Minibinder variants against the Replication factor C subunit 1 BRCT domain

The starting design is a 93-residue minibinder that lays helices 1 and 3 against the BRCT domain of Saccharomyces cerevisiae Replication factor C subunit 1. All structures and outcomes here come from computation rather than measurement.

Target: GKPNCLLGLTIVFTGVLPTLERGASEALAKRYGARVTKSISSKTSVVVLGDEAGPKKLEKIKQLKIKAIDEEGFKQLIAGMPAEGGDGEAA

Starting binder: SLDEYFTKAERDMIIYALEDLIDRLLDEFERNIYKISRRSAKRIIKRVADAFLEMAKLDKKLREQIEFTYDSALDSIDELFRRYGLGGNDDNQ

Folding the sequences together gives this model.
Amino acid sequence: GKPNCLLGLTIVFTGVLPTLERGASEALAKRYGARVTKSISSKTSVVVLGDEAGPKKLEKIKQLKIKAIDEEGFKQLIAGMPAEGGDGEAA
Amino acid sequence: SLDEYFTKAERDMIIYALEDLIDRLLDEFERNIYKISRRSAKRIIKRVADAFLEMAKLDKKLREQIEFTYDSALDSIDELFRRYGLGGNDDNQ
């Protein structure tokens, strides 16, 4: 991922991600410039959802229309996005 | 709008401050996970939220934003304790 590719984003992780442990996922987001918080607010840019995310949090995400992605979406966010031509990055 | 005392910028700054404080408290709860009970952690978060709600008593929009953030924080406390194997004693577990 490009340095600061998550700059300007406030990210919340909730639930259990398939491969990333919570501390590792938070550290990774911070490394690429994101502000990471542990609770959702009106300032949250995106939520990364895993298994067993609380139903109350899911309702609040819908209520505020916060973008929600899974672990794969988070990885793509760090990889510089498909919009940056990452799909064409051969070997 | 009708129920807004603070400007949008002021509300944003206040919510940002609340998020940062809650975030620091959750980190502290995690570092002390075996020394603090889930109930005590929630009591601390409630006291912080109540202080912010008092400050926001004239601004209904800000109060709703604070309540939203607080409710999310309670969920985060439950999730934190569950990650450490302590979530099984949530009154309905």
């Amino acid at each position: 991922g490009k340095p600061n590719c998550l700059l300007g984003l406030t990210i919340v992780f909730t639930g259990v991600l398939p491969t990333l442990e919570r501390g590792a996922s938070e550290a990774l987001a911070k490394r690429y410039g994101a502000r990471v918080t542990k609770s959702i607010s009106s300032k949250t840019s995106v939520v990364v959802l895993g298994d067993e995310a609380g139903p109350k949090k899911l309702e609040k995400i819908k209520q505020l229309k916060i973008k929600a992605i899974d672990e794969e979406g988070f990885k793509q966010l760090i990889a510089g996005m498909p919009a940056e031509g990452g799909d064409g990055e051969a070997a | 709008s009708l129920d807004e005392y603070f400007t949008k910028a002021e509300r944003d700054m206040i919510i940002y401050a609340l998020e940062d404080l809650i975030d620091r408290l959750l980190d502290e709860f995690e570092r002390n996970i075996y020394k603090i009970s889930r109930r005590s952690a929630k009591r601390i978060i409630k006291r912080v939220a109540d202080a912010f709600l008092e400050m926001a008593k004239l601004d209904k929009k800000l109060r709703e934003q604070i309540e939203f953030t607080y409710d999310s924080a309670l969920d985060s406390i439950d999730e934190l304790f569950r990650r450490y194997g302590l979530g099984g004693n949530d009154d309905n577990q």

On binder helix 1, Glu19 and Asp20 pair with target Arg35, while Asp23, Leu26 and Asp27 gather around target Lys38. On helix 3, Phe68 and Ser72 rest against target Ile40, and Glu79 bridges target Arg22 and Lys57. Mutations always refer to the binder, and each variant is compared with the template, meaning the best design so far.

1. If D23E/F68L/S72V is applied, predicted binding goes up sharply. The longer Glu23 keeps the hydrogen bond to the target Lys38 backbone and adds bonds to target Ser39. The binder shifts, and positions 68 and 72 leave target Ile40: Leu68 lies against target Glu59 and Lys60, and Val72 against target Lys56, Lys57 and Lys60. Aliphatic groups plausibly suit those lysines' hydrocarbon stems, though no mutation can be credited alone. This becomes the template.

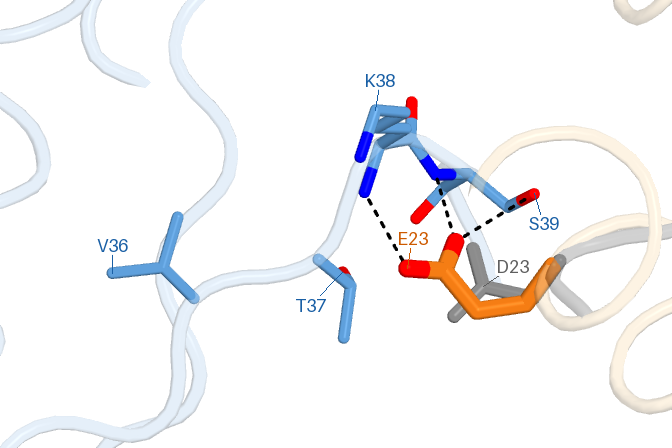
D23E beside target Val36 to Ser39, with the old binder overlaid on the new pose (old side chain gray, new orange, target blue). These views use one predicted model apiece and draw its polar contacts as dashes; some don't hold up in repeat predictions, and the text doesn't count them.

2. Flagging E19S/L68N/D75E/E79Q: predicted to be far looser than the template. No reliable binding pose emerges. Losing the salt bridges from Glu19 to target Lys60 and from Glu79 to target Arg22 and Lys57 may contribute, but the four effects cannot be separated.

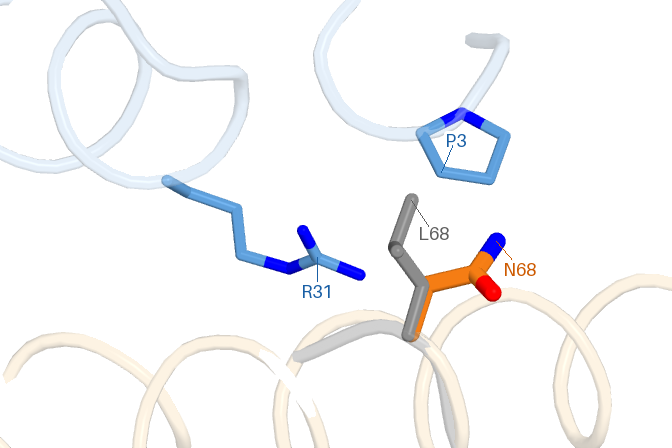
L68N with target Pro3 and Arg31, the old binder overlaid on the new pose.

3. Checked in silico, L26W looks like a major downgrade. Leu26 rests on target Lys38, whereas the tryptophan version finds no convincing placement. The indole may be too bulky for this spot.

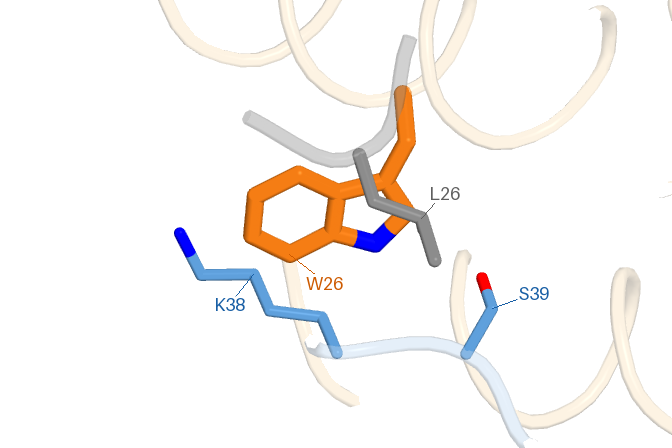
L26W beside target Lys38 and Ser39.

4. E19T is evaluated for binding, and the computed call is neutral. Thr19 still touches target Ser41 but gives up the salt bridge to target Lys60, suggesting that this charge pair is dispensable.

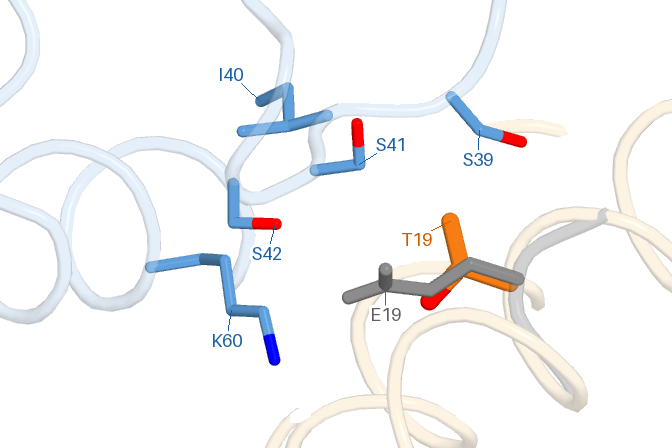
E19T with target Ser39 to Ser42 and Lys60.

5. For E79D, the predicted binding call is weakened relative to the template. Asp79 still pairs with target Arg22 and Lys57 but loses the hydrogen bonds to target Thr14 and the Gly15 backbone. Charge alone seems insufficient here, and glutamate's extra methylene probably supplies the necessary reach.

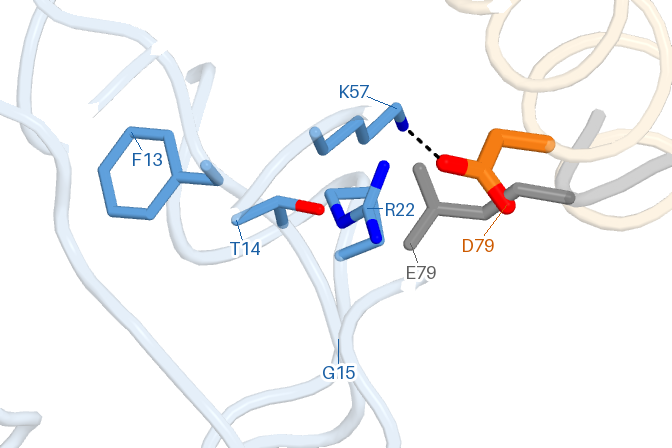
E79D among target Phe13, Thr14, Gly15, Arg22 and Lys57.

6. If L68D/V72E/D75W/E79H is applied, modelled binding drops steeply. The complex is too uncertain to read new contacts from. Two nonpolar contact residues become charged and two acids near target Lys57 disappear, so several causes are plausible.

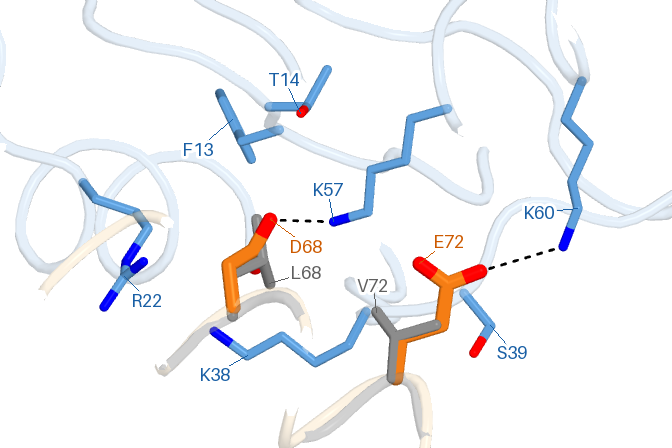
V72E and L68D with target residues including Lys38, Lys57 and Lys60, the old binder overlaid on the new pose.

7. Flagging E23S/D71E/S76D/E79Y: expected to be looser than the template. Asp76 gains a salt bridge to target Lys57, but Ser23 no longer reaches target Thr37 and Glu71 only grazes target Lys56. Tyr79 merely leans on target Arg22, and the loss of glutamate's polar network is a likely contributor, given variant 5.

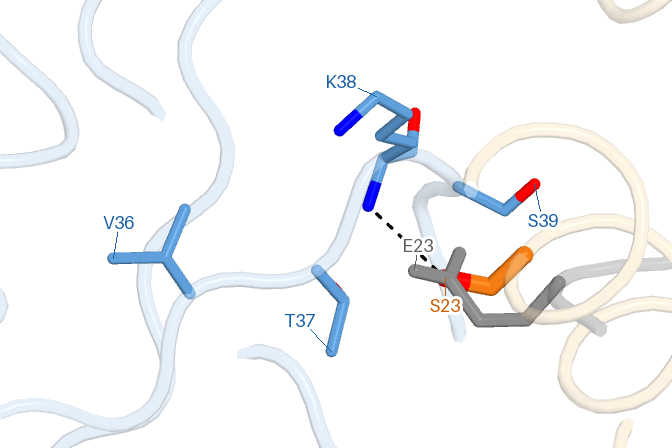
E23S beside target Val36 to Ser39.

8. Checked computationally, E19N/L68R/S76Q/L80Y looks like a large downgrade. No dependable pose is available to explain it. One possibility is that Arg68 brings positive charge to where leucine lay against target Lys60.

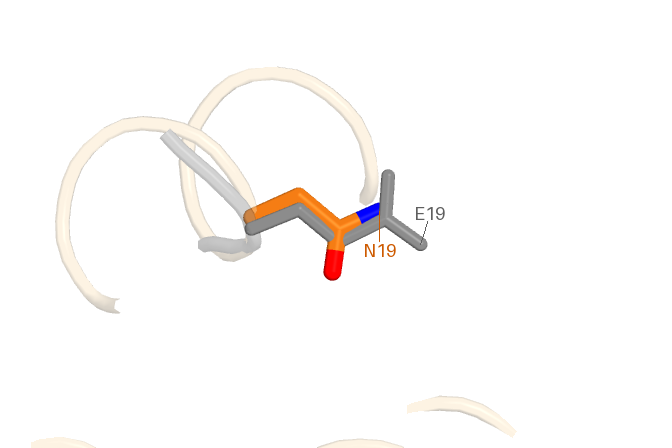
E19N, the old binder overlaid on the new pose, with no target residue near enough to draw.

9. D3E/E23D/L68F/V72S is evaluated, and the predicted effect is unfavorable. Binder position 3, in a loop, makes no lasting contact either way, and the other mutations undo variant 1. The pose shifts, Phe68 and Ser72 return to target Ile40, Asp23 lacks the bonds to target Ser39, and Glu30 leaves target Lys38. This supports the earlier trio as a group.

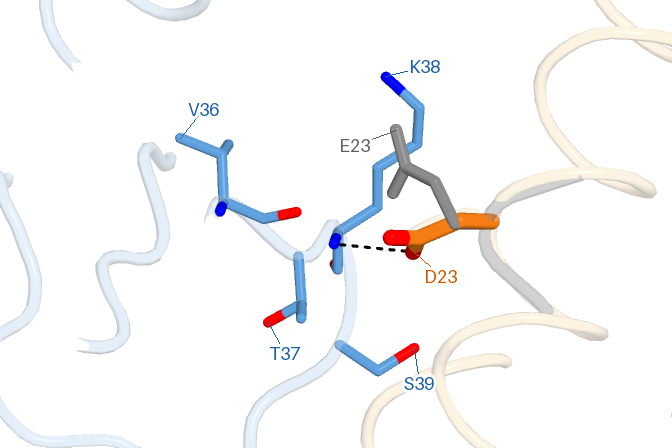
E23D beside target Val36 to Ser39, the old binder overlaid on the new pose.

10. For D75E, the predicted binding call is greatly improved. Asp75 hydrogen-bonds to the target backbone at Lys56, while Glu75 reaches it at both Lys56 and Lys57 and also touches target Pro55. These residues begin a target helix, where exposed backbone NH groups welcome a carboxylate, and the longer side chain probably caps that helix better. This becomes the template.

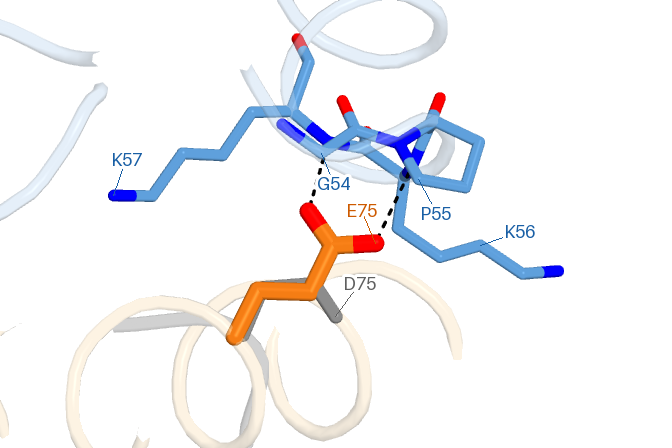
D75E beside target Gly54, Pro55, Lys56 and Lys57.

11. If I22S/E23Q/S76M/R83W is applied, binding is expected to go down. Binder position 22 stays marginal, and Gln23 keeps its bonds to the target backbone but loses the one to the target Ser39 side chain. Met76 spreads over target Lys38 to Ile40, and Trp83 covers target Arg22 and Gly23. The added packing apparently fails to repay the losses, which include Ser76's bond to target Lys57.

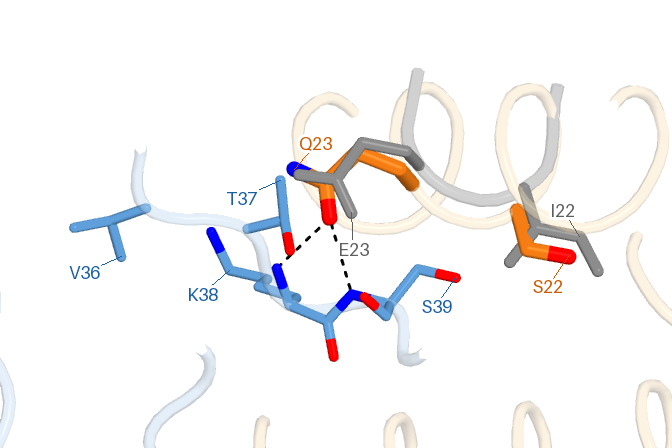
E23Q and I22S beside target Val36 to Ser39.

12. Flagging D27Q: predicted to be indistinguishable from the template. The salt bridge to target Lys38 gives way to a glancing contact. Binder Glu30 also pairs with that lysine, which may make Asp27 redundant.

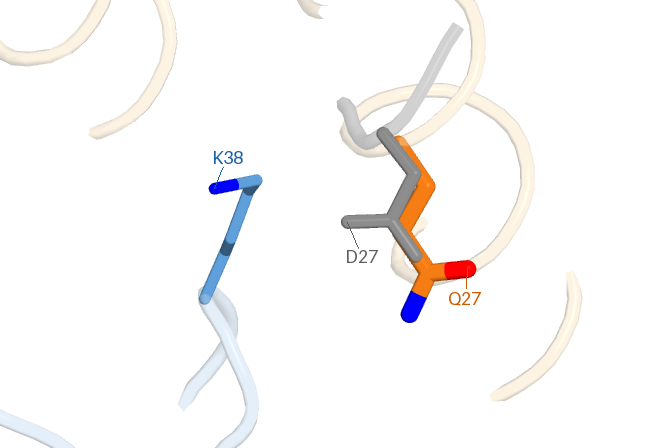
D27Q beside target Lys38.

13. Checked in silico, D71E looks like a wash. Either acid lies against target Lys56 and forms a salt bridge with it, perhaps because a flexible lysine accommodates both lengths.

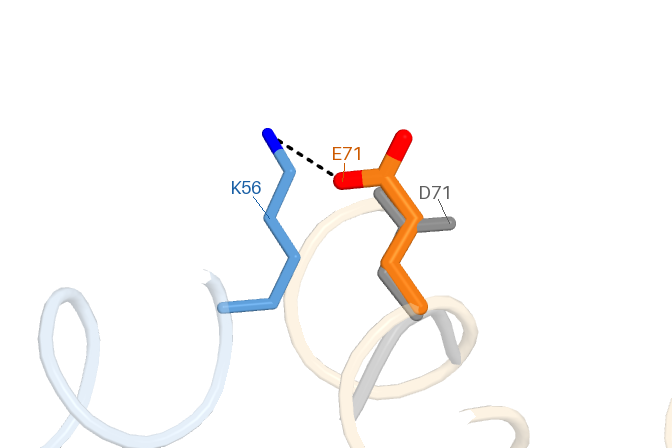
D71E beside target Lys56.

14. E19Y/L26D/V72Y/E79R is evaluated, and the computed call is strongly unfavorable. The binder cannot be placed reliably. In the template's pose, Arg79 would face the positive target Arg22 and Lys57, and Tyr72 might crowd valine's site, though neither effect is isolated.

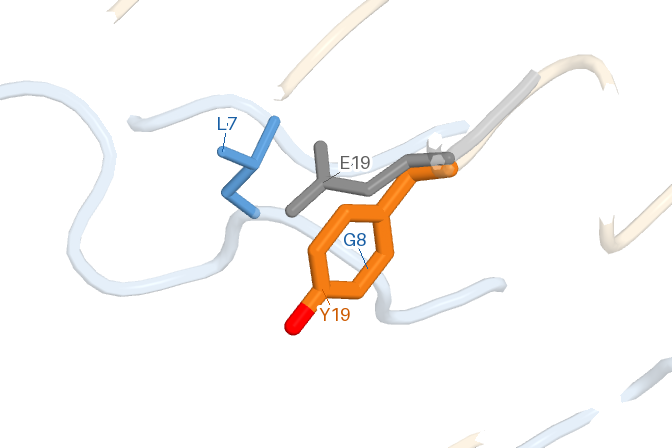
E19Y with target Leu7 and Gly8, the old binder overlaid on the new pose.

15. For E30Y/L68W/D71Y, the predicted binding call is greatly weakened. Tyr30 and Tyr71 still touch target Lys38 and Lys56, respectively, but cannot form the salt bridges. Trp68 meets target Glu59 and Gln63, abandoning leucine's contacts with target Lys56 and Lys60. Lost charge and added bulk may both matter.

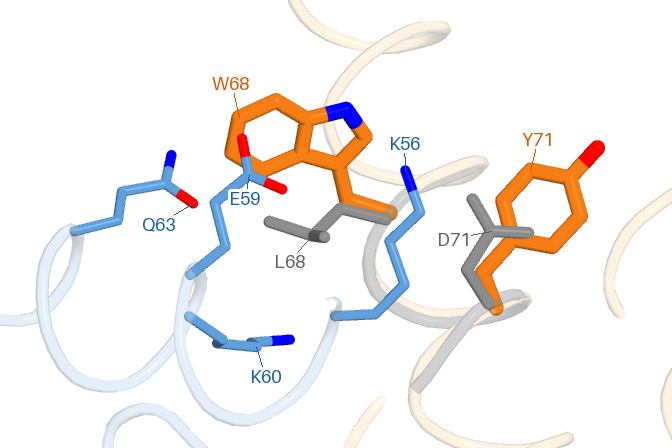
L68W and D71Y with target Lys56, Glu59, Lys60 and Gln63.

16. If Y16A is applied, predicted binding stays flat. Tyr16 lies against target Lys43 and alanine makes no consistent contact, so the ring seems to contribute little.

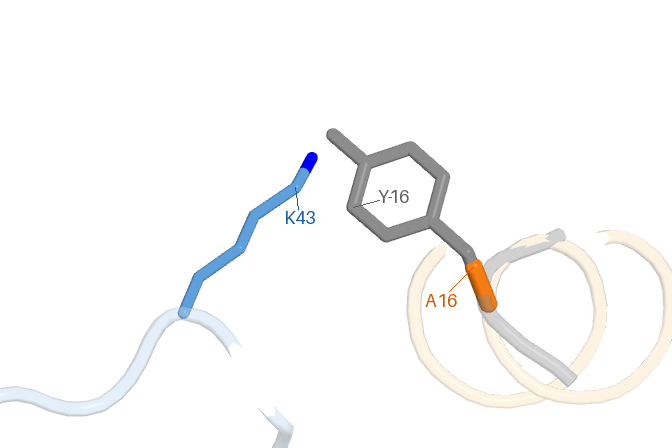
Y16A beside target Lys43.

17. Flagging D27Q/D71E/S76D/R83N: predicted to be slightly tighter than the template. Asp76 replaces serine's hydrogen bond to target Lys57 with a salt bridge and also bonds to target Ser39. Asn83 touches target Arg22 without arginine's like charge. Gln27 contacts target Lys38 without a salt bridge, and Glu71 still pairs with target Lys56. Those two are neutral individually, so the gain may come from positions 76 and 83, neither of which is tested alone. All four are kept.

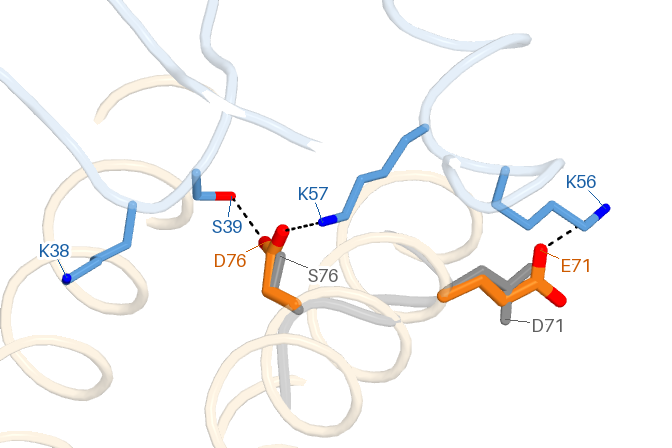
S76D and D71E with target Lys38, Ser39, Lys56 and Lys57.

The best design is variant 17, which carries D23E/D27Q/F68L/D71E/S72V/D75E/S76D/R83N. It has a confidently modelled interface and is predicted to bind far better than the start.

Final binder: SLDEYFTKAERDMIIYALEDLIERLLQEFERNIYKISRRSAKRIIKRVADAFLEMAKLDKKLREQIELTYEVALEDIDELFRNYGLGGNDDNQ

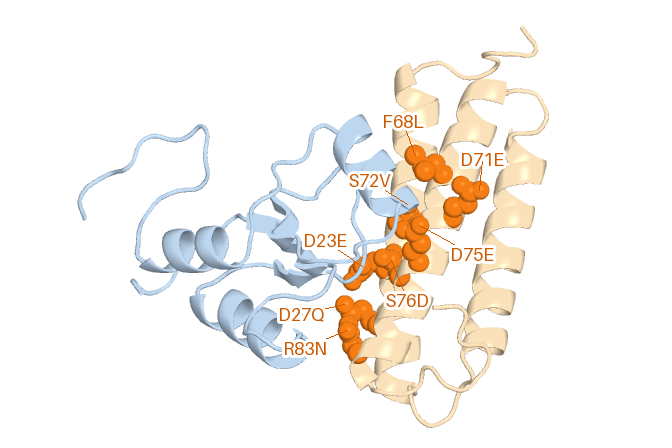
The final complex, with the target pale blue, the binder pale orange and side chains that differ from the start as orange spheres.

Against this lysine-rich surface, the predictions favor acids long enough to reach the target backbone. The clearest cases are binder Glu75, at the helix start around target Lys56 and Lys57, and binder Glu79, which links target Thr14, Gly15, Arg22 and Lys57. Aspartate does worse at both. With evidence only as a group, they also favor Glu23 against target Lys38 and Ser39, and the modest aliphatic side chains Leu68 and Val72 along the target's lysine stems. An acid at binder position 76 and a neutral amide at 83 may add a little, while 16, 19, 27 and 71 tolerate the single mutations tried.

The predictions disfavor tryptophan in place of binder Leu26, as well as combinations that put aromatic or charged residues at 68 and 72 or remove the acid at 79.